Design review of a nanobody against a BamD-like domain

The target is an outer membrane lipoprotein BamD-like domain-containing protein from a Gammaproteobacteria bacterium, and the sequence used may be just one domain of it.

Target sequence: MVKETIKRVRNEDRKAKKLYTSARSLLVTDQYNQSIDLFLNYLDVYPENHYVPDATYWLGRAYAAKGDRHNAKKVFVGFQHDYVLHHKFSNSLYELAIIEHELKEDKRATLLLKSMIKKFPNHNSIIQAKALLKTIQADQVTKDVTKPESKTKLETTVTK

The binder is a nanobody (VHH) of 123 residues.

Starting sequence: QVQLVESGGGLVQAGGSLRLSCAASESTSDIVNIGWFRQAPGPEREFVATINELFRKTYYRNSVKGRFTISRDNAKNTVYLQMNNMKPEDTAVYYCAASVSFRSYDAGSYSYWGQGTQVTVSS

Predicted starting complex, target first:
């Protein structure tokens, strides 16, 4: 009765932790497809387990490492929606900004980077976030200079 | 921004069938769950069915399992609810809903809602 319920819950927690740690190990060894499969299984089978936010974040990182930008974006958007207080939230802003830039969605990447820099100015990736933002802003200036139809703006220097 | 438009509601006799449609805008690339809730007289919208695109699974309220089928036409960006063997208890306003959240059952996790379509099952 109560003892059997406690034993069942402890067994489920052990299985969930083993599945999560196996998915993490596969990611560390660059076995992206297998890692993704185990993370998806974990999130489906153990949706209320305490590793769910961590598993969601690392699933996004696994998709990104595989080069699956569409699914990586989907996972990080969901992570940011569900886990705003998670300690990896600021990391997810940076990771999604990289993905959006690779997808040529520079307006979205800019918003993510500006939000991260404003809200998490002491983050350990802040230098990389500022550098990426500068790169995106320089690309915008380069595009404006190479547009032949903007005669009056073509010769102006970067104003901001 | 996801826009959802329902159609196919109406009156049906008990034991009959209806098919609901939900057309979604082209900006559904971030959506994890898209599905159906319903509201009878009362304050709460109850979960009916959803497709979770990340897990590639469908989820159903227990009282509709075996009678209702949710499906999706990816080319049309449209989600369907086929309702068979309908009962008076199925009478409600049916809402299409969509979410970026991985949580399938909780109406509070859904950010995008259609305007609803009335379904009435006469005995």
């Amino acid at each position: 009765m109560v003892k059997e319920t406690i034993k069942r819950v402890r067994n489920e927690d052990r299985k969930a932790k083993k599945l999560y740690t196996s998915a993490r190990s596969l990611l560390v060894t660059d076995q992206y497809n297998q890692s993704i499969d185990l993370f998806l299984n974990y999130l489906d089978v153990y949706p209320e387990n305490h590793y769910v936010p961590d598993a969601t974040y690392w699933l996004g990182r696994a998709y990104a490492a595989k080069g699956d930008r569409h699914n990586a974006k989907k996972v990080f958007v969901g992570f940011q929606h569900d886990y705003v207080l998670h300690h990896k939230f600021s990391n997810s802003l940076y990771e999604l900004a990289i993905i959006e830039h690779e997808l040529k969605e520079d307006k979205r990447a800019t918003l993510l980077l500006k939000s991260m820099i404003k809200k998490f100015p002491n983050h350990n990736s802040i230098i990389q976030a500022k550098a990426l933002l500068k790169t995106i802003q320089a690309d915008q200036v380069t595009k404006d200079v190479t547009k032949p139809e903007s005669k009056t703006k073509l010769e102006t220097t970067v104003t901001k | 921004q996801v826009q959802l438009v329902e159609s196919g509601g109406g009156l049906v006799q008990a034991g009959g069938s209806l098919r609901l449609s939900c057309a979604a805008s082209e900006s559904t690339s971030d959506i994890v769950n898209i599905g159906w809730f319903r509201q009878a007289p009362g304050p709460e919208r109850e979960f009916v069915a959803t497709i979770n695109e990340l897990f590639r699974k469908t989820y159903y309220r227990n009282s509709v399992k075996g009678r209702f089928t949710i499906s999706r036409d990816n080319a049309k960006n449209t989600v369907y609810l086929q309702m068979n063997n309908m009962k008076p208890e199925d009478t409600a306003v049916y809402y299409c809903a969509a979410s970026v959240s991985f949580r399938s059952y909780d109406a509070g996790s859904y950010s995008y809602w259609g305007q609803g379509t009335q379904v009435t099952v006469s005995s």

The site is mostly helical, spanning parts of the target from Leu40 to Tyr83. It mixes nonpolar residues such as Leu43, Val75 and Val77 with charged ones such as Asp44, Lys74 and Asp82. Residues are numbered sequentially along each chain, without an antibody numbering scheme.

All structures and binding changes here come from computer modelling, and none is measured. Each variant is built on the best design so far, called the template, and compared with it.

1. Phe55Lys changes a CDR2 residue whose ring rests against the target's Leu40, Leu43 and Asp44. With it in place, predicted binding falls, and the template stays. The lysine forms a salt bridge with Asp44 and a hydrogen bond to the Leu43 backbone, but neither it nor the binder's Leu54 reaches Leu40. The new polar bonds probably do not repay the cost of putting a charge against a partly nonpolar patch.

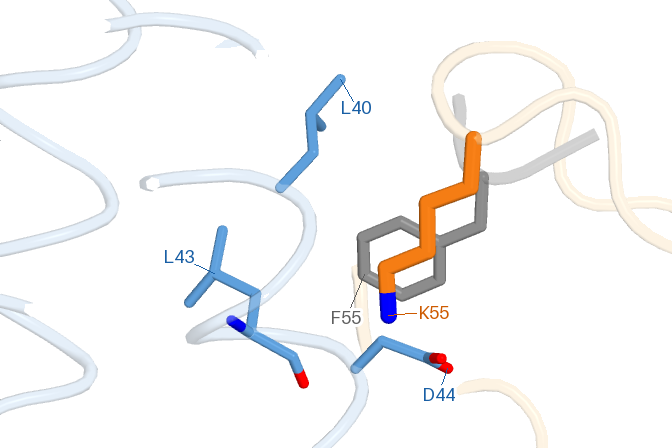
Phe55Lys beside target Leu40, Leu43 and Asp44, with the old side chain gray, the new one orange and the target's residues blue. Dashes in these pictures mark polar contacts in a single prediction; only those that persist from model to model count as bonds in the text.

2. Lys57His replaces a CDR2 lysine that lies against the target's Asp44 and forms a salt bridge with it. Relative to the template, the mutation is predicted to disfavor complex formation, so it is dropped. Histidine still touches Asp44, but the salt bridge is gone, and the binder's Leu54 shifts its contact from target Leu40 to Lys74. A shorter, mostly uncharged side chain is likely a poorer partner for the carboxylate.

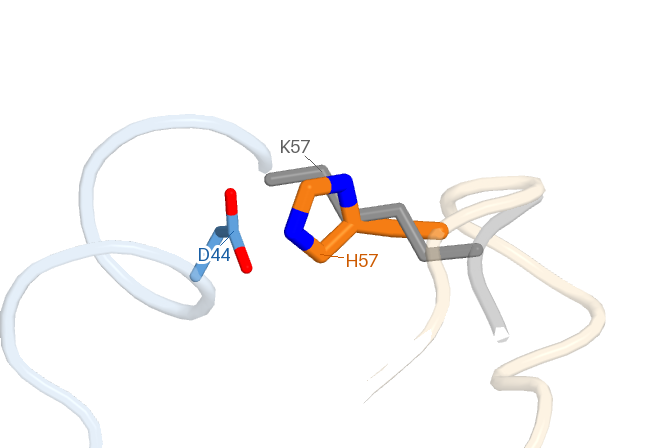
Lys57His beside target Asp44.

3. Val32Lys alters a CDR1 valine that sits against the target's Lys74. In the model, this form performs far worse than the template and is set aside. No reliable pose emerges, so its contacts are unknown. Plausibly, valine suits the hydrocarbon stem of Lys74, whereas a second lysine brings extra length and a repelling charge.

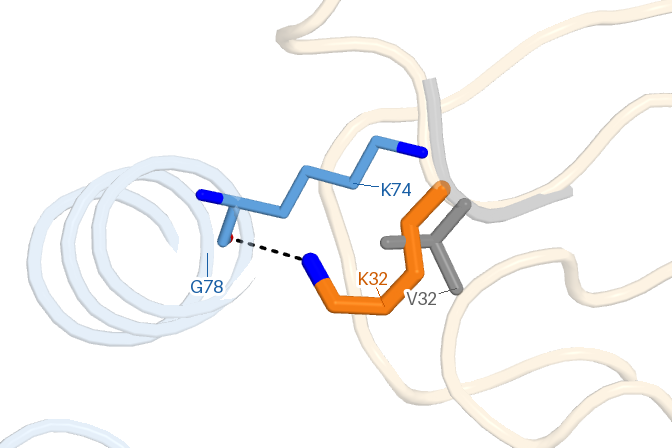
Val32Lys near target Lys74 and Gly78.

4. Phe55Ile returns to the binder's ring that covers target Leu40, Leu43 and Asp44. With isoleucine there, the binder's hold is expected to tighten, and this variant becomes the template. Ile55 keeps Leu43 and Asp44, while both it and the binder's Leu54 lose Leu40. The Lys55 variant also loses Leu40, so that contact cannot account for the opposite outcomes. A compact nonpolar side chain may simply fit here better than a ring or a charge.

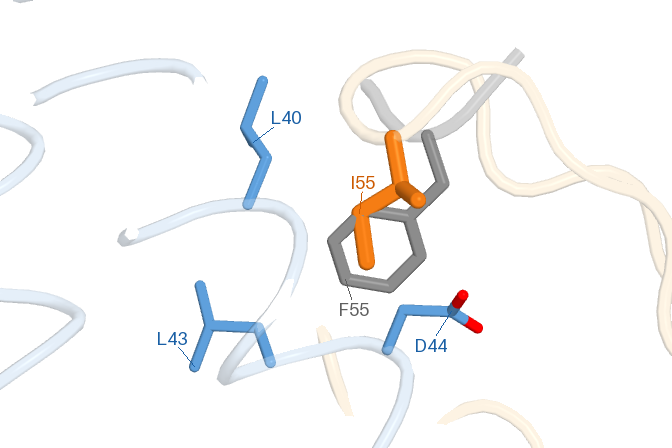
Phe55Ile beside target Leu40, Leu43 and Asp44.

5. Ser109Tyr enlarges a CDR3 residue that only grazes the target's His81. Modelled in the complex, the variant seems no different as a binder, and Ser109 stays. The tyrosine lies against target Asp82, but a ring beside an acidic side chain apparently adds little.

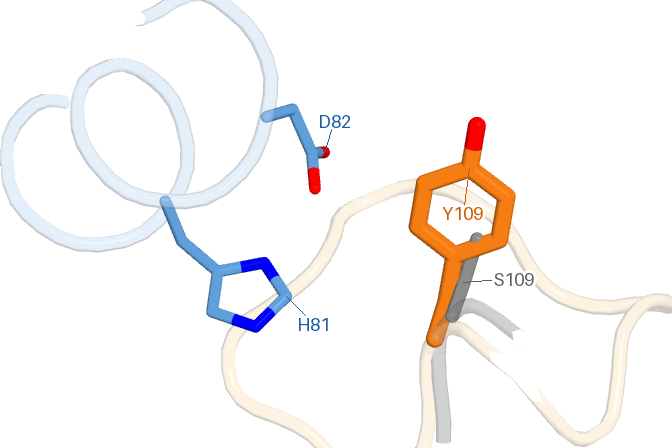
Ser109Tyr near target His81 and Asp82.

6. Val100Ser and Ser101Tyr change neighboring CDR3 residues. The valine rests on the target's Val77 and His81, and the serine donates a hydrogen bond to its Asp82. With both in place, predicted binding falls sharply, and neither is kept. The model cannot place this binder with confidence. Lost nonpolar contact or a bulky ring at a short hydrogen bond could be responsible, and this variant cannot separate them.

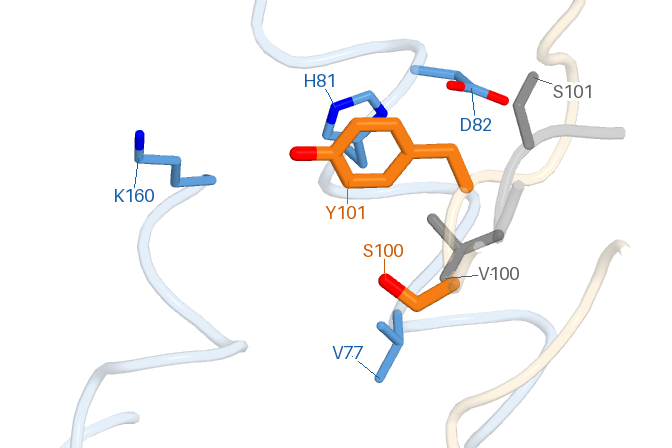
Val100Ser and Ser101Tyr with target Val77, His81, Asp82 and Lys160.

7. Tyr59Arg and Phe102Lys come together. In the template, Tyr59 of CDR2 hydrogen bonds to the target's Asp44, while Phe102 of CDR3 touches target Val75 and bonds to Asp82 through its backbone. The pair is predicted to strongly disfavor complex formation and is discarded. There is no dependable pose to inspect. Burying a lysine near Val75 could be costly, but arginine may also disrupt the Asp44 bond, so neither can be singled out.

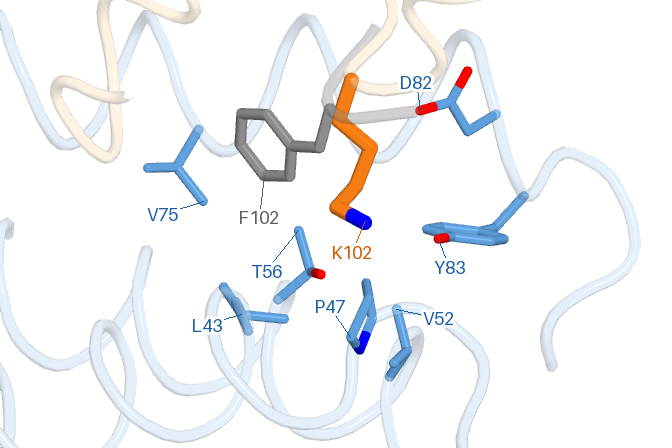
Phe102Lys among target Leu43, Pro47, Val52, Thr56, Val75, Asp82 and Tyr83.

8. Ile31Arg and Ile55Lys replace two binder isoleucines. Ile31, in CDR1, just brushes the target's Lys74, and Ile55 lies on its Leu43 and Asp44. This form is computed to perform far worse than the template, which stands. Its position on the target is uncertain. Lysine at 55 is already unfavorable in variant 1, and an arginine near Lys74 may add repulsion, though their shares are unknown.

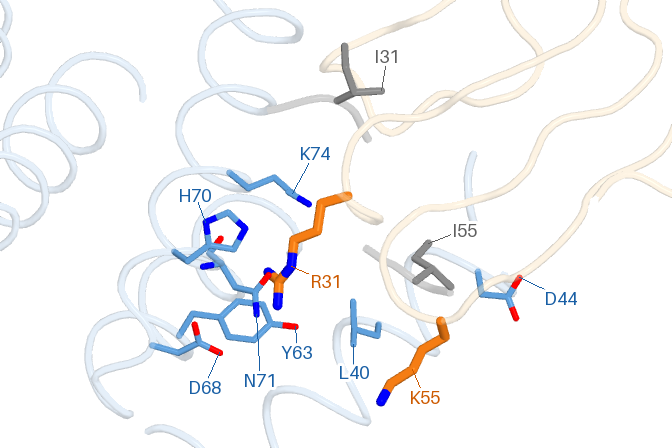
Ile31Arg and Ile55Lys, laid onto the earlier design's pose, with target Leu40, Asp44, Tyr63, Asp68, His70, Asn71 and Lys74.

9. Phe102Leu changes the CDR3 residue that touches target Val75 and makes a backbone hydrogen bond to Asp82. Provided leucine is present, the predicted hold tightens, and the mutation joins Ile55 in the template. Leu102 keeps the backbone bond and now sits against target Thr56 and Gly78, while the binder's Ser111 gains a hydrogen bond to target His81. The smaller side chain, still nonpolar, probably lets the loop settle more favorably against the helices.

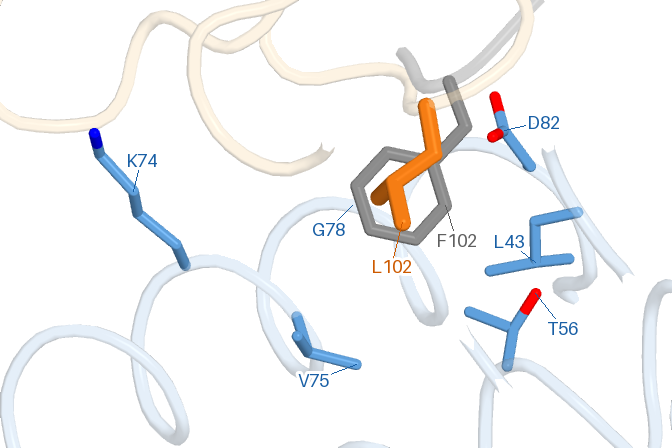
Phe102Leu among target Leu43, Thr56, Lys74, Val75, Gly78 and Asp82.

10. Asp30Asn removes a negative charge from CDR1, at a residue that in this template only skims the target's Lys73 and Lys74. The modelled variant seems neither stronger nor weaker as a binder, so Asp30 remains. Asparagine makes similarly faint contact with both lysines and with target Val77. The aspartate forms no salt bridge, which may be why its charge is dispensable.

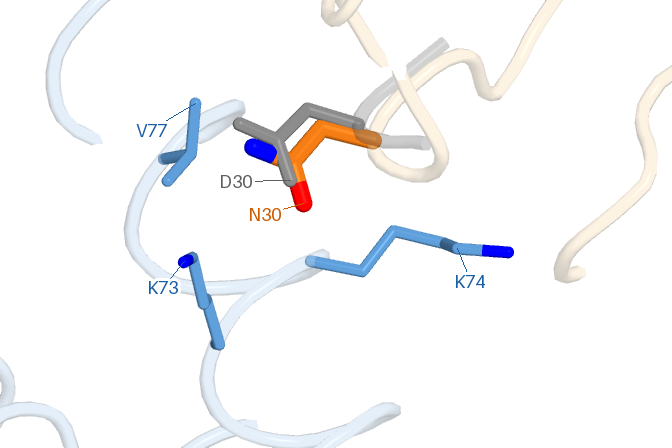
Asp30Asn near target Lys73, Lys74 and Val77.

11. Ser29Ala removes the hydroxyl from a CDR1 residue in marginal contact with the target's Lys74. With it in place, predicted binding stays level, and the template is unchanged. Alanine lightly touches target His70 and Lys74, consistent with a rim position where either small residue serves.

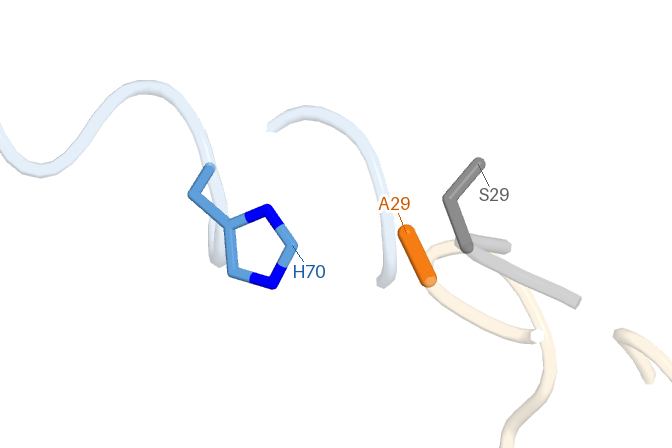
Ser29Ala near target His70.

12. Ser109Tyr is tried again, now with Leu102 in the template, where the serine still only grazes target His81. The model suggests that complex formation is essentially unaffected, and the mutation is not adopted. Tyrosine again meets target Asp82, while the binder's Arg103 loses its contact with that residue. One contact may merely replace another.

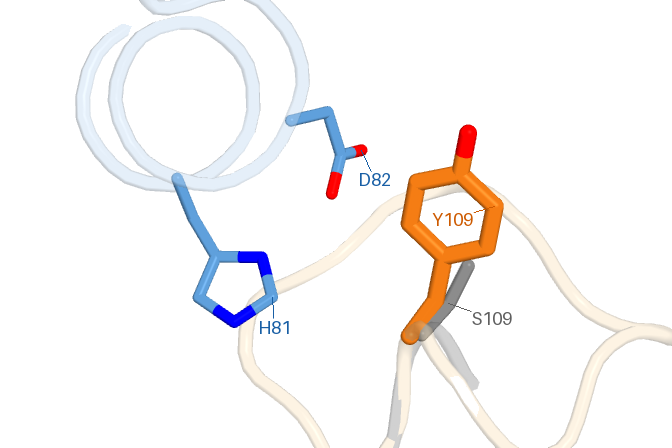
Ser109Tyr, on the Leu102 template, near target His81 and Asp82.

13. Arg103Ile replaces a CDR3 arginine that lies against the target's Asp82. The isoleucine form is predicted to perform far worse than the template and is rejected. Ile103 still touches Asp82, so the contacts do not explain the drop. Arginine may offer longer-range attraction to this acidic area, or a branched residue may disturb the loop's shape.

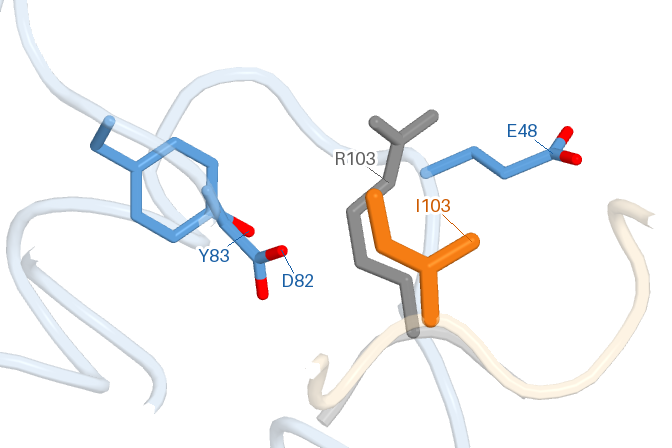
Arg103Ile near target Glu48, Asp82 and Tyr83.

14. Leu54Asn changes a CDR2 leucine that here nestles among the target's Tyr63, Asn71 and Val75. With asparagine present, the hold is expected to loosen greatly, so Leu54 stays. No trustworthy pose is found. Asparagine is close to leucine in size but polar, which suggests that this spot needs a hydrophobic side chain.

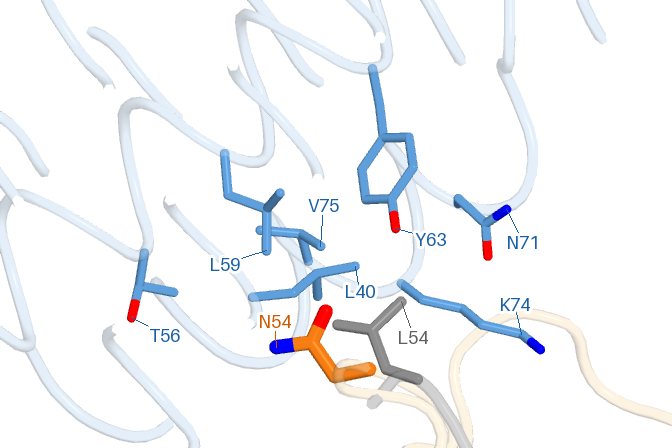
Leu54Asn among target Leu40, Thr56, Leu59, Tyr63, Asn71, Lys74 and Val75.

15. Ser29Ala and Ser104Arg are combined. The binder's Ser29 is at the edge of target Lys74, and Ser104, in CDR3, has no consistent contact with the target. Modelled in the complex, the variant appears to be a stronger binder, and both mutations enter the template. Arg104 hydrogen bonds to the backbone of target Leu43 and Asp44 and lies against Pro47, while Ala29 only brushes His70 and Lys74. Since Ser29Ala alone is neutral on the same template, the arginine probably supplies the gain. Its long side chain can deliver hydrogen bond donors to backbone carbonyls beyond a serine's reach.

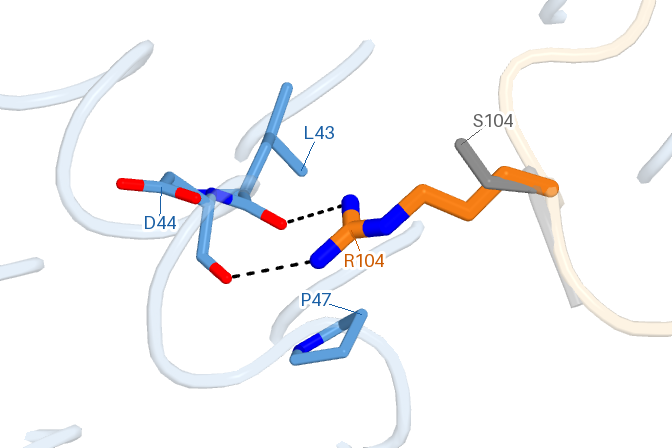
Ser104Arg beside target Leu43, Asp44 and Pro47.

16. Val100Ser, now on its own, replaces the CDR3 valine resting on target Val77 and His81. With it in place, predicted binding stays about level, and the template keeps valine. Serine only skims target Val77, Gly78 and His81, but the binder's Ser101 gains contact with His81, perhaps compensating. This points toward Ser101Tyr as the trouble in variant 6, although the templates differ and that mutation is never tested alone.

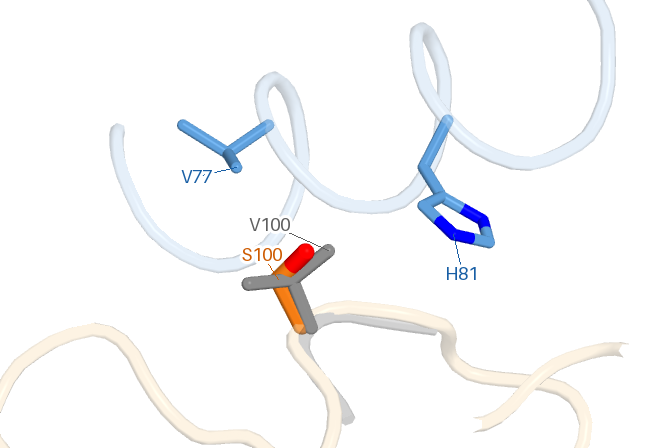
Val100Ser near target Val77 and His81.

The best design overall is variant 15, carrying Ser29Ala, Phe55Ile, Phe102Leu and Ser104Arg. It is predicted to bind far better than the starting nanobody, and its interface is modelled with confidence.

Final sequence: QVQLVESGGGLVQAGGSLRLSCAASESTADIVNIGWFRQAPGPEREFVATINELIRKTYYRNSVKGRFTISRDNAKNTVYLQMNNMKPEDTAVYYCAASVSLRRYDAGSYSYWGQGTQVTVSS

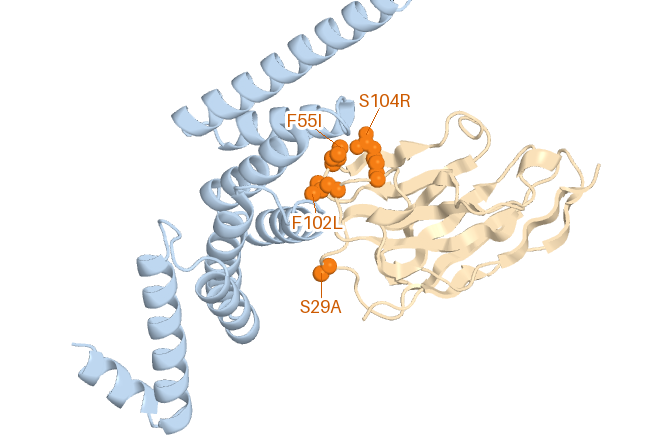
The whole final complex, with the target pale blue, the binder pale orange and the side chains that differ from the start as orange spheres.

For this target, the predictions favor medium-sized aliphatic side chains at the nonpolar contacts: the binder's Leu54 on target Tyr63 and Val75, Ile55 on Leu43, Leu102 on Thr56 and Gly78, and Val32 against Lys74. At binder positions 55 and 102, these do better than phenylalanine.

They also favor positive charge in specific places: the binder's Lys57 paired with target Asp44, Arg103 beside Asp82, and Arg104 reaching the backbone of Leu43 and Asp44. The binder's Tyr59, Ser101 and Ser111 hydrogen bond to target Asp44, Asp82 and His81, respectively, and look worth preserving, though none is tested alone. Binder positions 29, 30, 100 and 109 tolerate the substitutions tried, with no clear gain from any by itself.

The predictions argue against lysine at binder positions 32 and 55, a polar residue at 54, and giving up the basic side chains at 57 and 103. Arg31, Arg59, Tyr101 and Lys102 in the binder are suspect, but each appears only alongside another mutation.